# Recognizing a strand edge and its flanking helices on TusD

TusD, a subunit of a bacterial sulfurtransferase complex, posed a mixed chemical problem. Its C-terminal strand offered backbone groups in need of hydrogen-bond partners, while the helices on either side presented nonpolar surfaces interspersed with charged and polar side chains. A 63-residue minibinder had to complement both kinds of surface at once.

Target sequence: MRLTILVQCPPQAYSDSLNALNFSAAALKRGHSIDKVFFYGDGVYTAGAQTAAAQDDKSVSELWQNFIEENSIDALVCISSATQRGIIDDERFSRTNTNNMTCLPCYRIAGLGELIDAYQQGHRLIQFH

Starting binder sequence: LRFRAIVRSPEEALELVEAEEDLPPGHYSMRPNDPNDPGSYLFMAYPVDSPEELLRLIRKFSQ

Here is the predicted structure of the unmutated complex.
């Protein structure tokens, strides 16, 4: 099956975020494909380069980073959710890096249209709270 | 609603998704079920008939 994973829980919700990660890892192990992992709402903090340094949640964020990089996952961060939370890409620096958090390089900023495209391509969407 | 189930692991949730392999793609959600049983998760599947319905389901579970 072709899967798209939607992660809404923050990295501080360790058990919930680990459910999403372990589901994704189990799906690959069983021979399914993961086209996209999309971080939405508070889930966008998972992608923040500075969140792990400021919070004791880097073990989950590091696990996600390793999973994404090892499996070449297309990892997406919702643009509206990121903007509301001060998570920016290089193109949108309007303040110093000390006031904003930059996405780790393995993530890209994207809109909800990516989820619509995944659905239209026949992907099953799995949303984790 | 295609189903509603209580699961105790992401592997159980994956088995439920696999059981629907012959059905059209849908929306699935996993959330904590009961604060008095922290090992249980509510896993639900919905049919999706349009892009508008997909966005509605994503937002319904984003409260």
């Amino acid at each position: 099956m072709r899967l798209t994973i939607l992660v809404q829980c923050p990295p501080q919700a360790y058990s919930d975020s680990l459910n999403a990660l372990n589901f994704s890892a189990a799906a690959l192990k069983r021979g399914h494909s993961i086209d996209k992992v999309f971080f939405y709402g508070d889930g966008v903090y998972t992608a923040g380069a500075q969140t792990a340094a400021a919070q004791d949640d880097k073990s989950v964020s590091e696990l996600w980073q390793n999973f994404i990089e090892e499996n070449s996952i297309d990892a997406l961060v919702c643009i509206s959710s990121a903007t509301q939370r001060g998570i920016i890409d290089d193109e949108r620096f309007s303040r110093t890096n000390t006031n904003n958090m930059t996405c780790l390089p393995c993530y890209r900023i994207a809109g909800l249209g990516e989820l619509i495209d995944a659905y239209q391509q026949g992907h099953r969407l799995i949303q984790f709270h | 609603l295609r189903f509603r189930a209580i699961v105790r692991s992401p592997e159980e949730a994956l088995e439920l998704v696999e059981a629907e392999e012959d059905l059209p793609p849908g929306h699935y959600s996993m959330r904590p079920n009961d604060p008095n049983d922290p090992g249980s998760y509510l896993f639900m599947a919905y049919p999706v008939d349009s892009p508008e319905e997909l966005l509605r389901l994503i937002r319904k579970f984003s409260q």

All structures and effects described here were computed from models of the interface, and none was measured.

In the starting model, binder G26, Y28 and M30 paired with the target backbone at L125, Q127 and H129. The binder's first helix lay against target F23, the following loop met target R124, and the second helix covered target I116 and Y119. Each mutant was compared with its parent, the best design at that point.

## The first helix and target F23

V17L, in the binder's first helix, was predicted to be harmless but no improvement. Valine had rested against target M1 and I126, and the longer leucine also reached L3 and R124. Binder G26 and Y28 lost hydrogen bonds to target L125 and R124, respectively, which may have cancelled the extra packing. The starting design remained the parent.

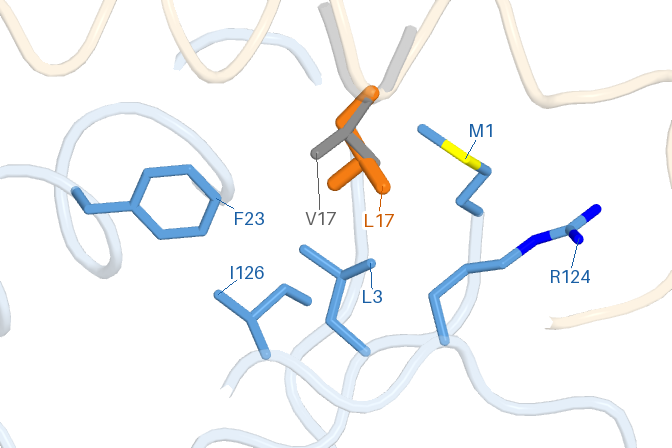
V17L is shown with the old side chain in gray, the new one in orange, and target M1, L3, F23, R124 and I126 in blue. Only one of the repeated predictions is pictured each time, with dashes for its possible hydrogen bonds; the discussion ignores those that don't recur across predictions.

One helical turn earlier, A13L had a negative predicted effect. Alanine had touched target F23, and leucine added target F128, but the backbone hydrogen bonds from binder P24 to target R124 and from binder G26 to target L125 disappeared. The added bulk may have shifted how the binder sat.

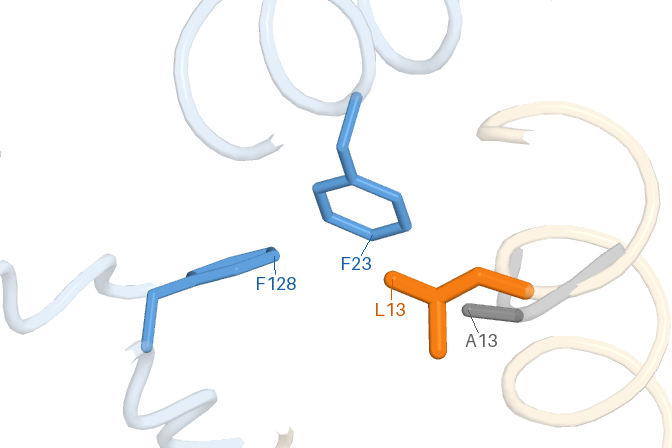
Binder substitution A13L is shown beside target F23 and F128.

A13F was predicted to be harmful as well. The ring reached beyond target F23 to I126 and F128, while binder P24 again lost its bond to target R124 and binder Y41 lost its bond to target N19. Both larger residues gained neighbors yet fared worse, suggesting that a methyl group let the helix settle more favorably. Alanine stayed.

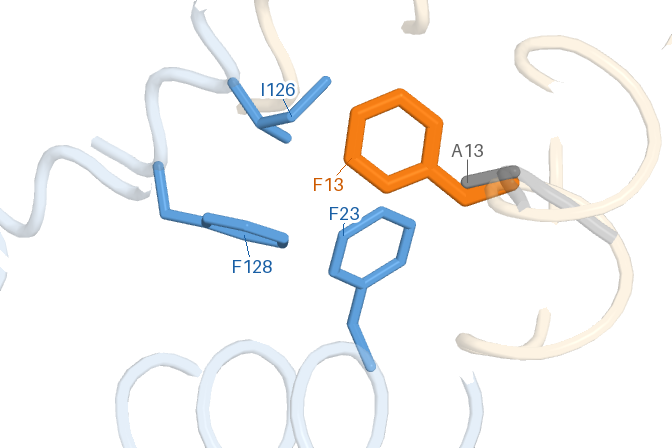
Binder substitution A13F is shown with target F23, I126 and F128.

## The second helix and the interface loops

The predicted effect of L57G, in the binder's second helix, was neutral, and it was not adopted. Leucine had only grazed target Q127, and glycine made no lasting contact. Although neighboring binder I58 lost its backbone hydrogen bond to target Q127, the leucine side chain itself seemed to contribute little to the interface.

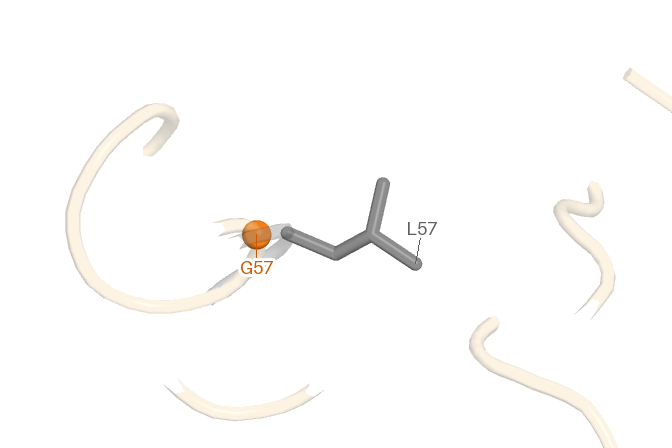
Binder substitution L57G is shown, with no target residue near enough to draw.

In the loop after the first helix, P24Y was predicted to be harmful. The proline backbone had accepted a hydrogen bond from target R124. Tyrosine packed against that arginine and hydrogen-bonded to it, but binder E21 and L23 lost their backbone bonds to it. Proline's restricted geometry may have held the loop carbonyls around the guanidinium group, and it was retained.

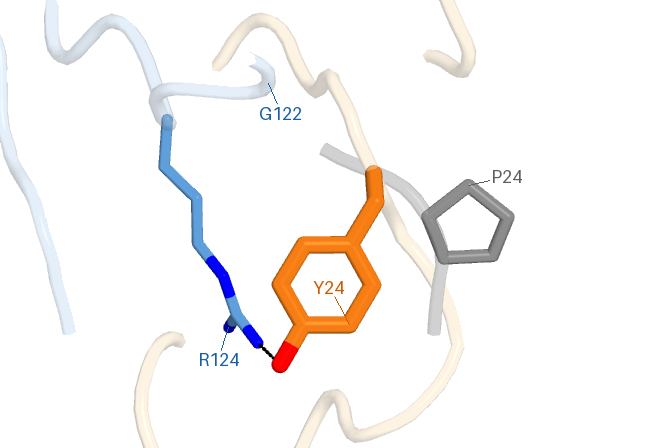
Binder substitution P24Y is shown next to target G122 and R124.

S50W, in the loop leading into the second helix, made no appreciable predicted difference. Serine had made only glancing contact with target Y119. Tryptophan bonded to that residue through its backbone, but the indole found no steady packing, and binder V48 stopped packing against the same tyrosine. The parent was unchanged.

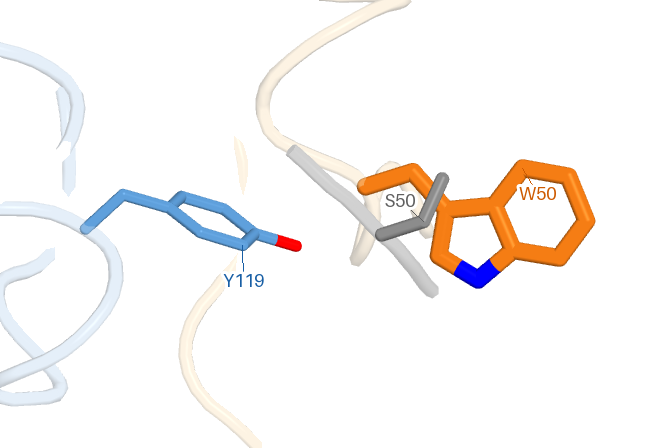
Binder substitution S50W is shown with target Y119.

At the start of the second helix, P51V was predicted to be harmless, without any gain. Valine covered target I116 and Y119 as proline had, although binder L55 lost touch with target L112. Either compact nonpolar residue appeared to suit this patch, and proline stayed.

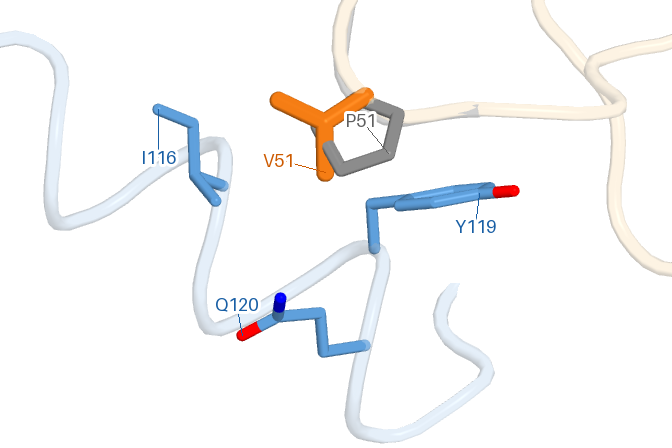
Binder substitution P51V is shown against target I116, Y119 and Q120.

Near the other end of that helix, F61Q had a positive predicted effect. Phenylalanine had packed against the target's terminal H129 and made a backbone hydrogen bond to it, whereas glutamine kept only the bond. Binder P25 gained a backbone bond to target R124, while binder G26 and S62 lost bonds to target L125 and Q8. A polar amide may have suited the chain terminus better than a phenyl ring, though the contacts gave no clear explanation. This mutant became the parent.

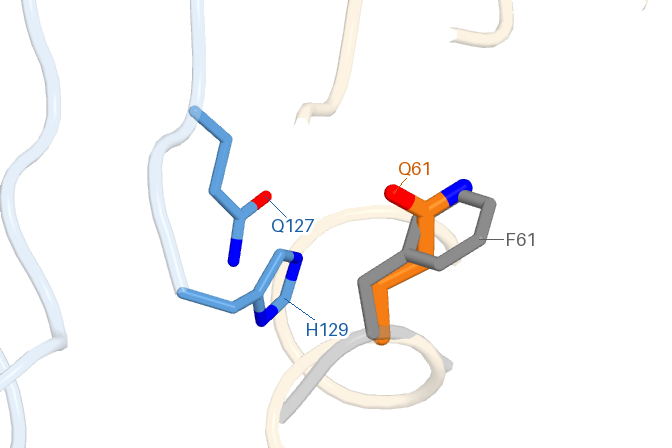
Binder substitution F61Q is shown beside target Q127 and H129.

## The sheet and the loop around target R124

On the F61Q background, H27F was predicted to be neutral. Histidine, in the binder's second strand, had touched target L125 and Q127 and hydrogen-bonded to the latter. Phenylalanine, which has no polar side-chain atom, kept only the packing on Q127. Binder S62 regained its bond to target Q8, perhaps offsetting the losses, and the substitution was not kept.

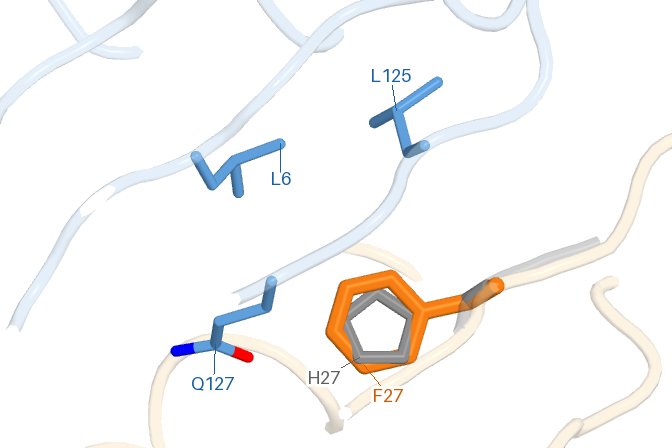
Binder substitution H27F is shown with target L6, L125 and Q127.

A45G, in the third strand, was predicted to be harmless and was also left behind. Neither alanine nor glycine made sustained contact with the target. Binder P25 and Y28 lost hydrogen bonds to target R124 while binder G26 recovered its pairing with target L125, with little apparent net effect.

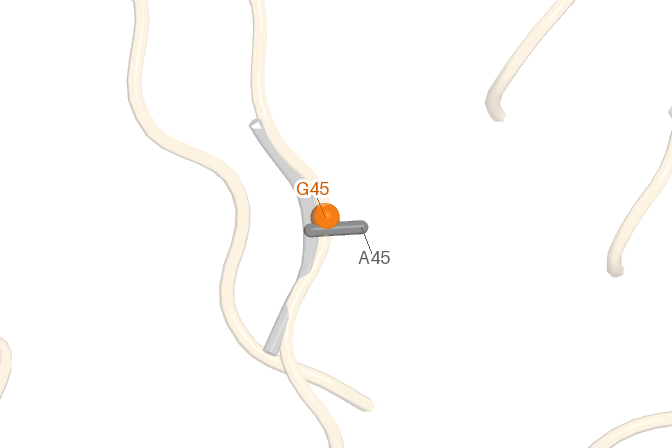
Binder substitution A45G is shown, with no target residue within drawing range.

The predicted effect of P24E was negative. Glutamate replaced proline's backbone hydrogen bond to target R124 with packing and a salt bridge, a seemingly attractive exchange. As with tyrosine, however, binder E21 and L23 lost their backbone bonds to the arginine. Charge complementarity and new bonds elsewhere apparently could not repay the loss of the loop's original arrangement, so proline stayed.

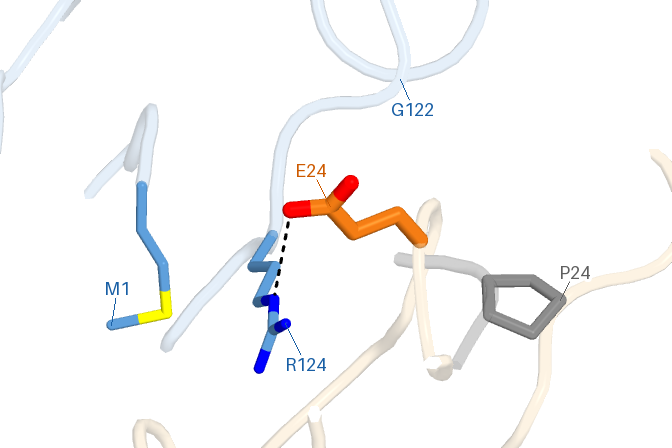
Binder substitution P24E is shown among target M1, G122 and R124.

## The helical flanks and the adjoining loop

P10V, early in the first helix, had essentially no predicted effect and was not adopted. Proline had lain against target N22 and F23 in the parent, and valine added N19, while binder Y41 lost a hydrogen bond to target D16. The proline ring did not seem essential here.

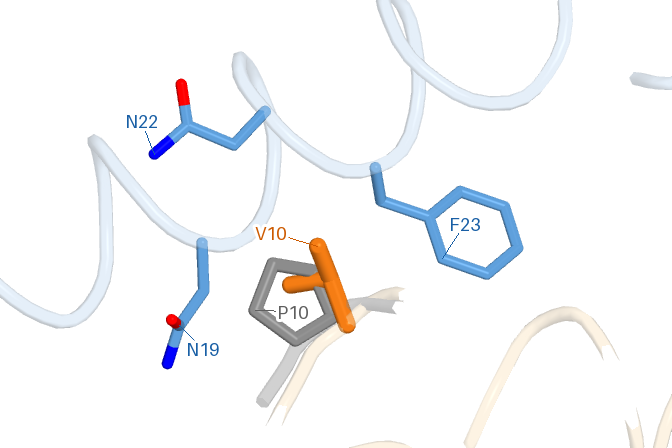
Binder substitution P10V is shown with target N19, N22 and F23.

In the second helix, I58R was predicted to be harmful. Isoleucine had nestled among target L6, Y40, L115 and L125 and made a backbone hydrogen bond to Q127. Arginine gave up all of these and touched only target L112, and binder F43 lost contact with target I126. The largely nonpolar pocket probably could not accommodate a long, charged side chain. Isoleucine was retained.

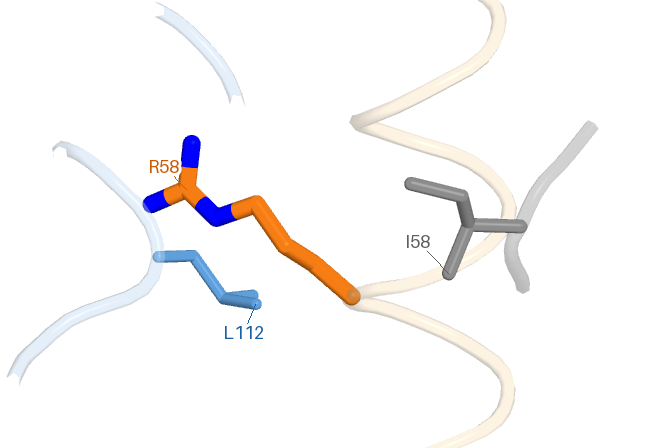
I58R is shown near target L112, with the old binder superimposed on the new pose.

Reversing a loop charge with E21R was predicted to be harmless, though not helpful. Both residues hydrogen-bonded to target R124 through the backbone, and no other contact changed. An interaction made by the main chain could evidently survive a very different side chain. The parent kept its glutamate.

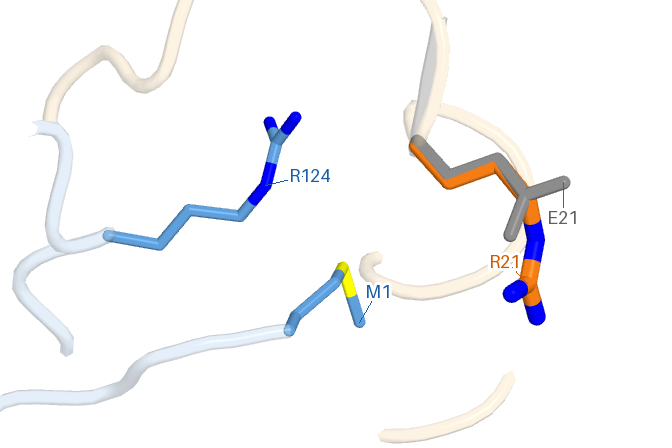
Binder substitution E21R is shown beside target M1 and R124.

For L57V, in the second helix, the predicted effect was negative. Valine lost leucine's faint contact with target Q127, and binder F43 and I58 stopped packing against target I126 and L115, respectively. Because glycine had been tolerated here, neither smaller size nor weaker helix preference explained the result. Valine's branching close to the backbone may have disturbed its neighbors, and leucine stayed.

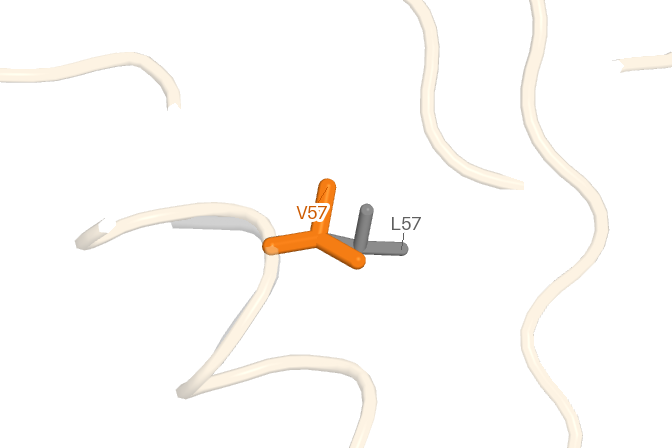
Binder substitution L57V is shown without target residues, none being close enough to draw.

P25L, in the loop after the first helix, was predicted to be severely harmful and was discarded. Proline had packed against target G122 and R124 and made a backbone hydrogen bond to the arginine. Leucine lay against target Y119 and G122 instead, and binder E21 and L23 also lost their bonds to target R124. The echo of both position 24 mutants suggested that the adjacent prolines together shaped the loop around this arginine.

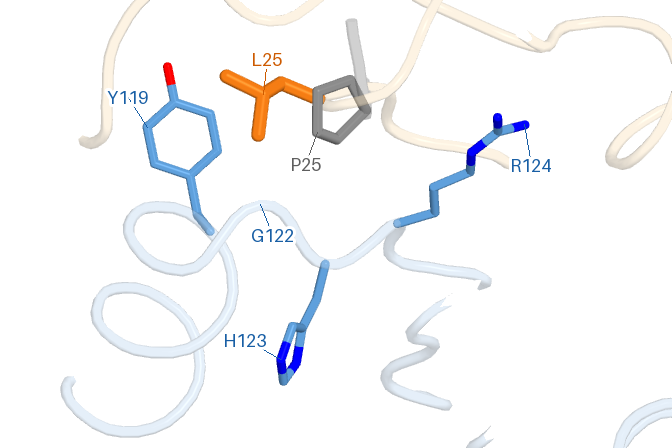
Binder substitution P25L is shown with target Y119, G122, H123 and R124.

## Target Q127 and the outer helical contacts

H27Y, in the second strand, was predicted to be helpful. Tyrosine gave up histidine's contact with target L125 but still packed against target Q127 and hydrogen-bonded to it. Binder G26 regained its pairing with target L125, and binder P32 and P51 gained packing on target D16 and Y119, though some contacts elsewhere were lost. Since phenylalanine had been neutral, the advantage may have come from combining a larger ring with a hydrogen-bonding group. H27Y joined F61Q in the parent.

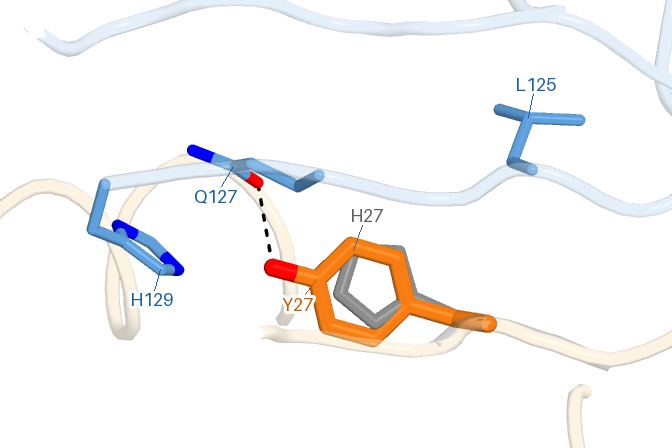
Binder substitution H27Y is shown alongside target L125, Q127 and H129.

L55S, in the second helix, had a neutral predicted effect and was not carried forward. Leucine had covered target L112 and I116, whereas serine merely brushed I116. Neighboring binder L54 took up packing against target I116, which may have compensated.

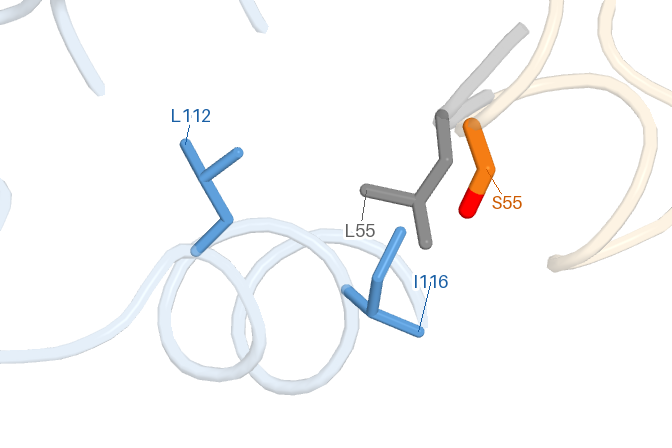
Binder substitution L55S is shown with target L112 and I116.

P10M was predicted to be neither helpful nor harmful. Like valine, methionine preserved proline's contacts with target N22 and F23 and added N19, while binder M30 lost its own contact with target N19. The position seemed to accept nonpolar residues of varied shape, and proline stayed.

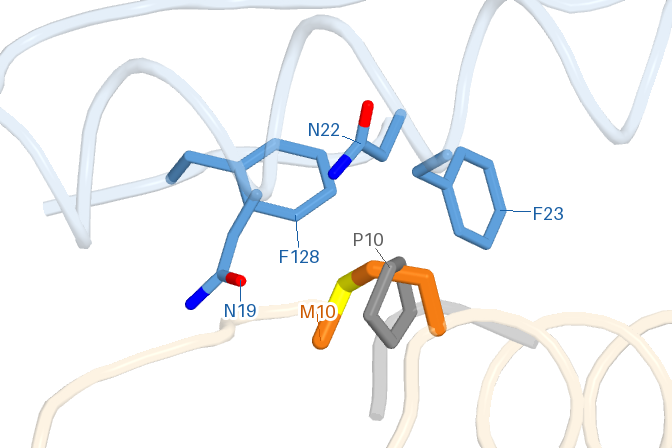
Binder substitution P10M is shown with target N19, N22, F23 and F128.

## The interface as a whole

The best design carried F61Q and H27Y. It was predicted to improve on the starting binder, and its interface was modelled with confidence.

Final binder sequence: LRFRAIVRSPEEALELVEAEEDLPPGYYSMRPNDPNDPGSYLFMAYPVDSPEELLRLIRKQSQ

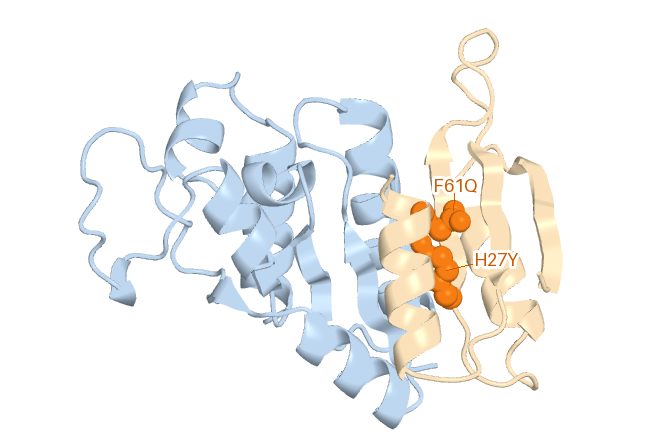
The final complex is shown with the target in pale blue, the binder in pale orange, and the substituted binder side chains Y27 and Q61 as orange spheres.

The predictions favored a binder that paired with the target's terminal strand through Y28 and M30 and surrounded target R124 with backbone carbonyls from E20, E21, L23 and P24. They favored proline at binder positions 24 and 25, a small residue at 13 facing target F23, and a nonpolar residue such as isoleucine at 58 facing target L6. The gains came from an aromatic residue able to hydrogen-bond, tyrosine, at 27 beside target Q127, and from polar glutamine at 61 beside target H129. Binder L14 on target F23 and the salt bridge from binder E18 to target R30 were present in the final model but were never varied.

Binder positions 10, 17, 21, 45, 50, 51 and 55 tolerated the substitutions tried without predicted benefit. The models disfavored bulk at 13, valine at 57, arginine at 58 and replacement of either loop proline, especially P25. Even a new salt bridge to target R124 was predicted to be a poor trade when the loop's backbone hydrogen bonds were lost with it.